Student: A phenylalanine on a helix, with acidic loops nearby, marks the site on our target, a dinitrogenase iron-molybdenum cofactor protein from Spirochaetota. The binder is a nanobody.

Target sequence: MEQKKMKIAFPSNDRKHVEEHFGHAKEFVFCTLENGKVEATEYVTPPAHAPGVIPAFVHEQGASAIITGGMGGMAVDIFKGHGIDVILGATGTIEENLETFIKGDLESTGSVCDHSHDHG

Starting nanobody: QLQLVESGGGLVQPGGSLRLSCEASGFSVRIAIMYWYRQAPGKQRELVAFIKFLGIIDYADSVKGRFTISRDNAKNTVYLQMNSLRPEDTAIYYCAKRLVGRGERYLYWGKGTPVTVSS

How do they meet?

Tutor: All structures and outcomes here are computed, and no experiment backs them. Numbering is sequential along each chain rather than by an antibody scheme. That phenylalanine is the target's Phe101, and the binder's Ile31 and Phe53 rest against both it and target Met6. The binder's Arg30 pairs with target Asp85, its Lys97 with target Glu107, and its Arg98 and Arg105 with target Asp105. Each design is compared with the baseline, the best so far.

Student: What does E104D do in the binder's CDR3?

Tutor: It is predicted to be strongly deleterious. Glu104 has no steady contact with the target, yet with aspartate, which is one carbon shorter and equally charged, the nanobody cannot be placed reliably. The contacts don't explain this.

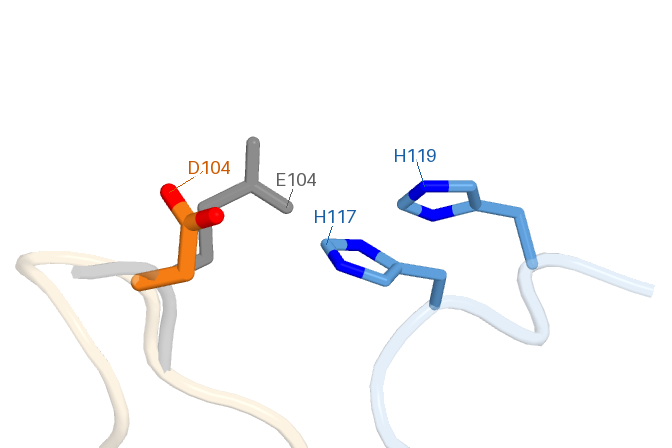
E104D laid onto the baseline pose, with the old side chain gray, the new one orange, and target His117 and His119 blue. Each close-up shows one of several predicted models, with close polar atoms joined by dashes; the discussion ignores those that don't recur across predictions.

Student: And R105A, next door?

Tutor: Computed binding goes down sharply. The binder's Arg105 forms a salt bridge with target Asp105. Alanine has neither the charge nor the reach for that, which probably explains why no dependable pose emerges.

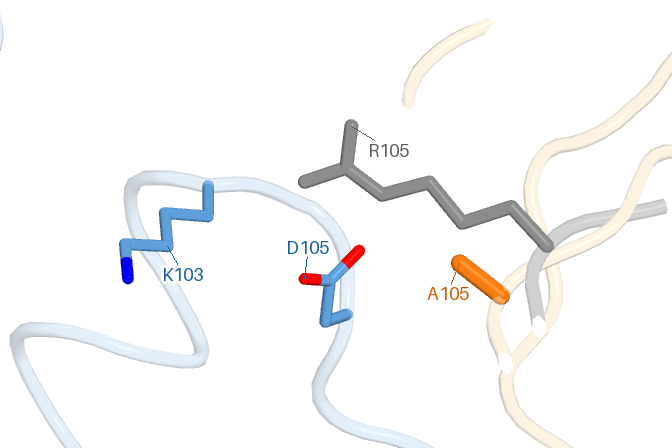
R105A with target Lys103 and Asp105.

Student: What about R105V?

Tutor: That is expected to hurt badly too. Valine offers more nonpolar surface than alanine but nothing to pair with the target's aspartate, and the binding mode is again uncertain.

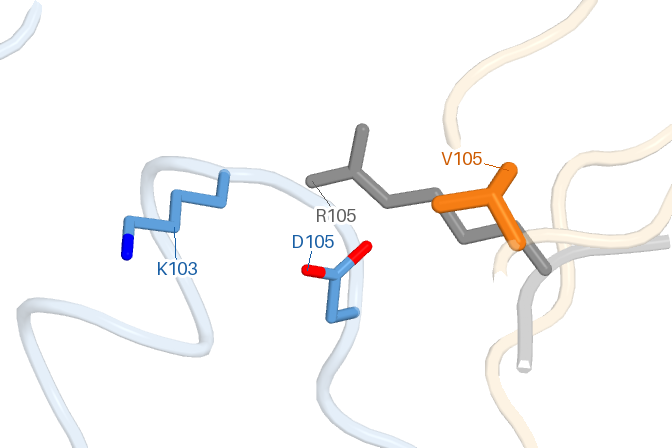
R105V beside target Lys103 and Asp105.

Student: How does I33V in CDR1 fare?

Tutor: It is predicted to be beneficial and becomes the baseline. Valine lies against target Gly104 as isoleucine does, while the binder's Arg30 gains a hydrogen bond to the backbone of target Ser64. Dropping a methyl group may let the loop settle closer.

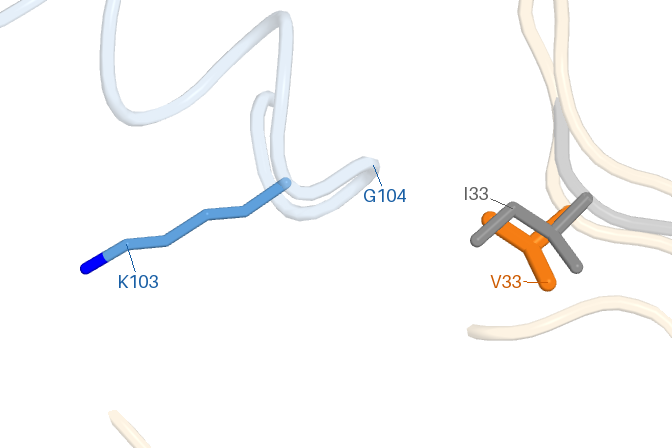
I33V with target Lys103 and Gly104.

Student: What happens with G101R in CDR3?

Tutor: Computed binding goes up, so this mutation joins I33V in the baseline. Neither glycine nor arginine touches the target steadily, so the contacts offer no reason. A less flexible loop or general attraction to an acidic site is possible, but both are guesses.

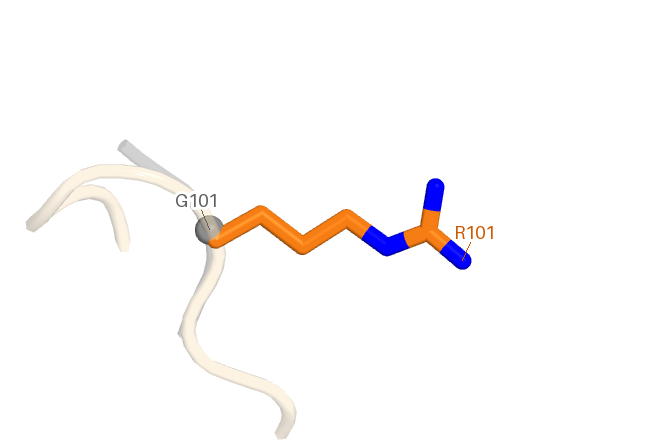
G101R, with no target residue close enough to draw.

Student: Back in CDR1, what about R30F?

Tutor: It is predicted to be very harmful. Arg30 bridges to the target's Asp85, hydrogen-bonds to its backbone at Ser64 and Gly83, and leans on its Met6. Phenylalanine only packs against target Gln3 and Met6. The pose shifts, and the binder's Ile31 loses contact with Met6. The ring apparently cannot make up for the lost polar network.

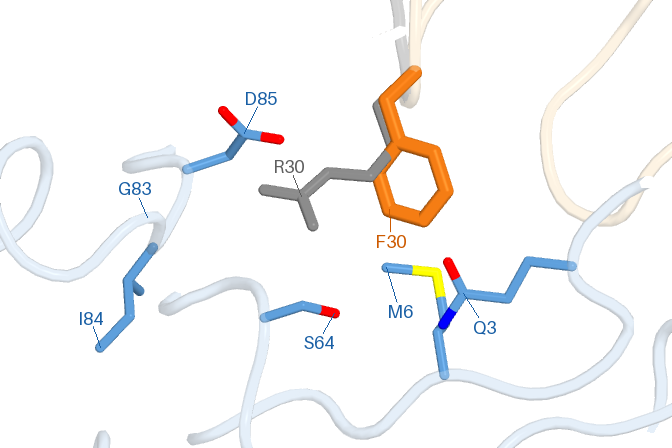
R30F among target Gln3, Met6, Ser64, Gly83 and Asp85.

Student: And R105Y?

Tutor: Computed binding falls steeply. The salt bridge to target Asp105 is no longer possible, and the model finds no trustworthy pose. Tyrosine is large and can donate a hydrogen bond, so positive charge seems to be what it, alanine and valine all lack.

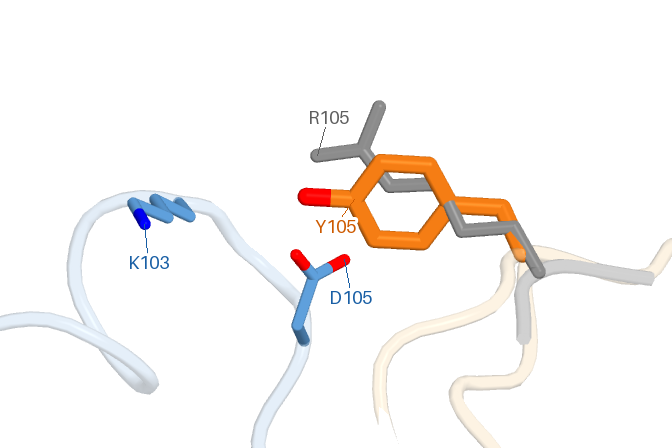
R105Y laid onto the baseline pose, with target Lys103 and Asp105.

Student: What does R98Y, also in CDR3, do?

Tutor: It is expected to hurt greatly. Arg98 pairs with target Asp105 and donates a hydrogen bond to the backbone of target Lys103. A neutral tyrosine is unlikely to do both jobs, and the complex has no clear predicted arrangement.

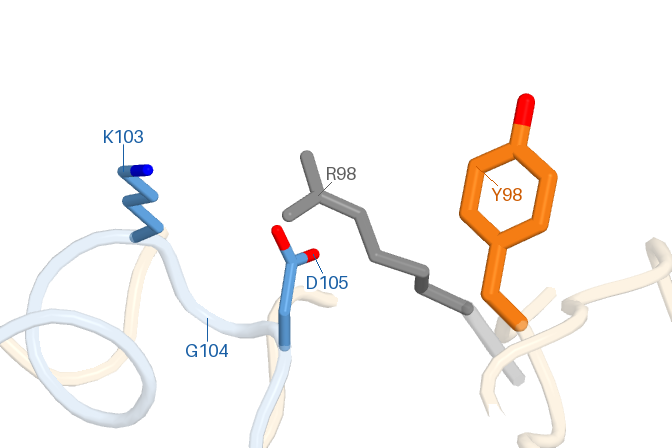
R98Y laid onto the baseline pose, with target Lys103, Gly104 and Asp105.

Student: How about I51V in CDR2?

Tutor: This one is predicted to be neutral, and the baseline stays. Ile51 only grazes target Glu2 and valine makes no lasting contact, so there seems little to lose.

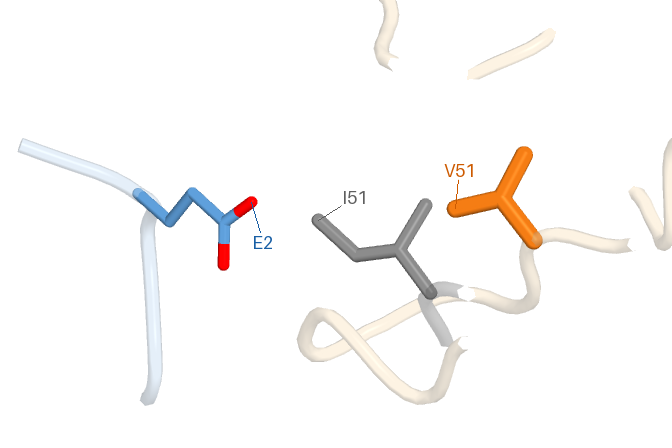
I51V with target Glu2.

Student: What about R98S?

Tutor: It is predicted to be severely deleterious. Serine is short and uncharged, ill suited to replace arginine's links to target Lys103 and Asp105, and the nanobody's placement becomes doubtful. With a small and a large polar replacement faring alike, the position probably needs arginine's charged tip.

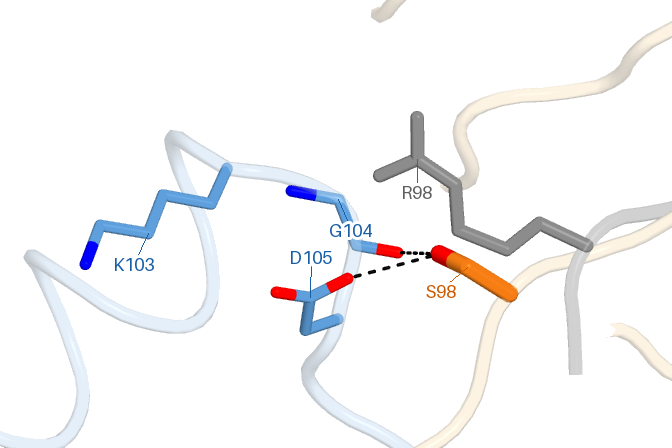
R98S near target Lys103, Gly104 and Asp105.

Student: And V100H, further along CDR3?

Tutor: Computed binding goes down. Val100 nestles against target Asp105 and Glu107, and its backbone hydrogen-bonds to Glu107. Histidine keeps that bond and the Asp105 packing, and even adds a hydrogen bond to the Asp105 backbone. But it stops packing against Glu107, which suggests that valine's fit is worth more than the extra bond.

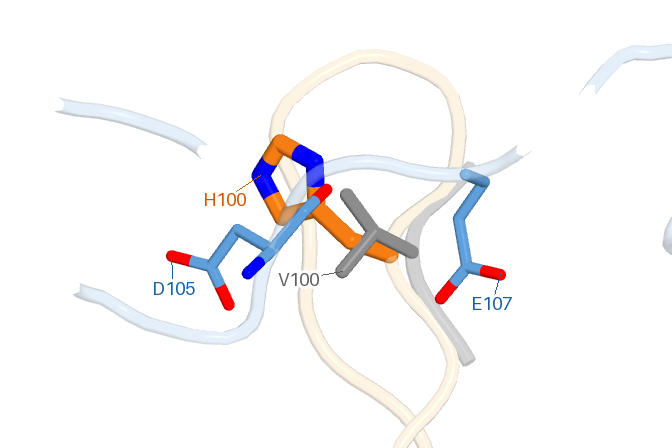
V100H with target Asp105 and Glu107.

Student: What does V100R give?

Tutor: It is predicted to be highly harmful. Arginine forms a salt bridge with target Asp105 and keeps the backbone bond to target Glu107, but it also loses the Glu107 packing, and the pose moves, with the binder's Arg30 now pressing on target Ser64. Asp105 already has two arginine partners in the baseline, so a third may crowd the site.

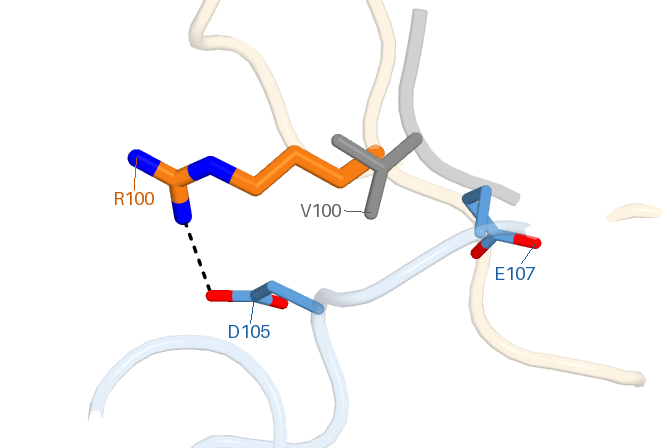
V100R beside target Asp105 and Glu107.

Student: How does G55N in CDR2 come out?

Tutor: It is predicted to be harmless, with no real gain, and is not kept. Glycine just brushes target Glu2, whereas asparagine packs against it. Chain ends are often mobile, so contact there may be worth little.

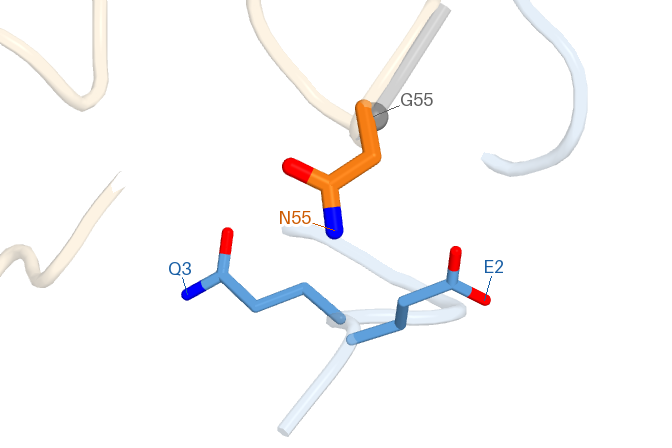
G55N with target Glu2 and Gln3.

Student: And K52W in the same loop?

Tutor: Computed binding is about unchanged, so the baseline keeps lysine. Lys52 scarcely reaches target Ile102 and Lys103. Tryptophan lies against the target's Phe101 and Gly104 and hydrogen-bonds to its Ile102 backbone, while the binder's Leu54 picks up target Lys4. However, binder Ile31 loses target Met6, and Arg71 in the binder's framework loses a salt bridge to target Glu2. The gains and losses plausibly cancel.

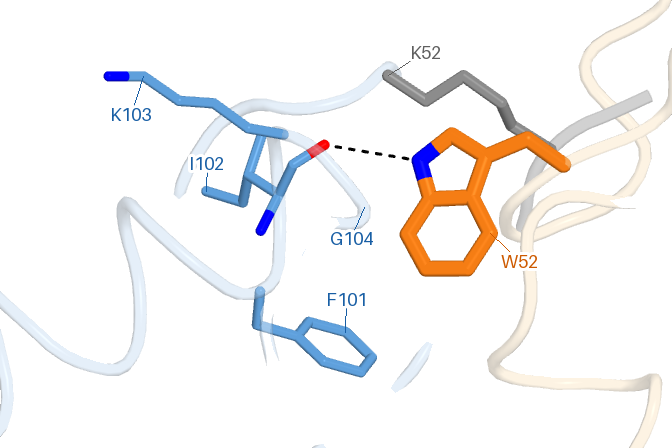
K52W with target Phe101, Ile102, Lys103 and Gly104.

Student: What about F53I, its neighbor?

Tutor: That is expected to help, and it enters the baseline. Phenylalanine touches target Met6, Phe101 and Ile102, while isoleucine keeps only the latter two. Contacts alone don't account for the gain, though a smaller, branched side chain may sit more comfortably on this hydrophobic patch.

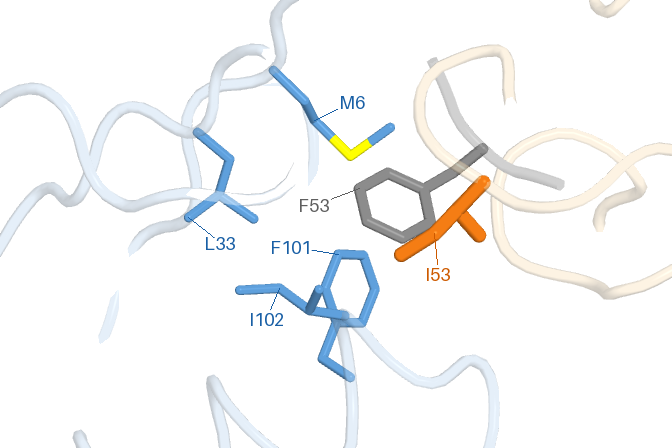
F53I among target Met6, Leu33, Phe101 and Ile102.

Student: And L54S?

Tutor: Computed binding drops a long way. Leu54 in CDR2 rests on target Lys5 and Leu33, whereas serine only skims target Gln3, Lys4 and Gly36. Binder Ile31 also parts from target Met6, and binder Ile53 from target Ile102. Leucine's nonpolar bulk seems to support the surrounding packing.

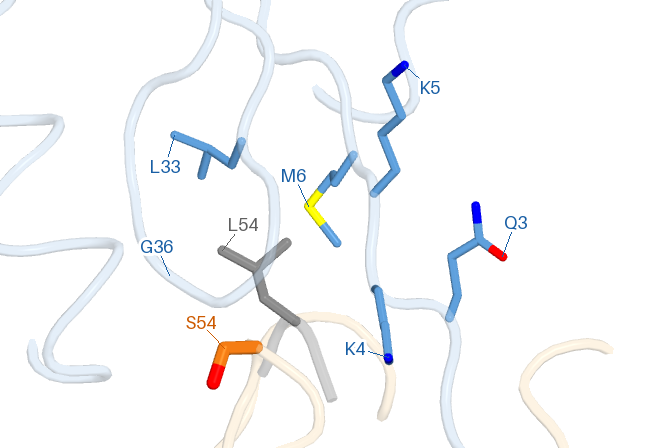
L54S with target Gln3, Lys4, Lys5, Met6, Leu33 and Gly36.

Student: Which design comes out best overall?

Tutor: The one carrying I33V, G101R and F53I. It is predicted to bind far better than the start, and its interface is modelled with confidence.

Final nanobody: QLQLVESGGGLVQPGGSLRLSCEASGFSVRIAVMYWYRQAPGKQRELVAFIKILGIIDYADSVKGRFTISRDNAKNTVYLQMNSLRPEDTAIYYCAKRLVRRGERYLYWGKGTPVTVSS

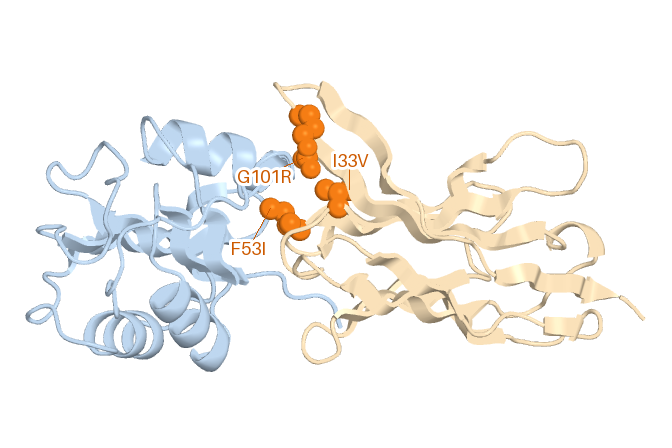
The whole final complex, with the target pale blue, the binder pale orange, and side chains that differ from the start as orange spheres.

Student: So what does this target want from a binder?

Tutor: The predictions favor well-placed positive charges: binder Arg98 and Arg105 on target Asp105, and binder Arg30 on target Asp85 and the nearby backbone. The binder's Lys97 and Arg71 also pair with target Glu107 and Glu2, though no mutation tests them directly.

They also favor aliphatic side chains on the binder: Ile31 and Ile53 around target Phe101, Leu54 against target Lys5 and Leu33, Val33 over target Gly104, and Val100 beside target Asp105 and Glu107. Binder Arg101 is preferred to glycine and Glu104 to aspartate, for reasons the contacts leave open, while positions 51, 52 and 55 tolerate the mutations tried.

The predictions argue against neutral replacements for the binder's Arg30, Arg98 or Arg105, a small polar residue at 54, and bulky polar residues at 100, even when these bring a new hydrogen bond or salt bridge.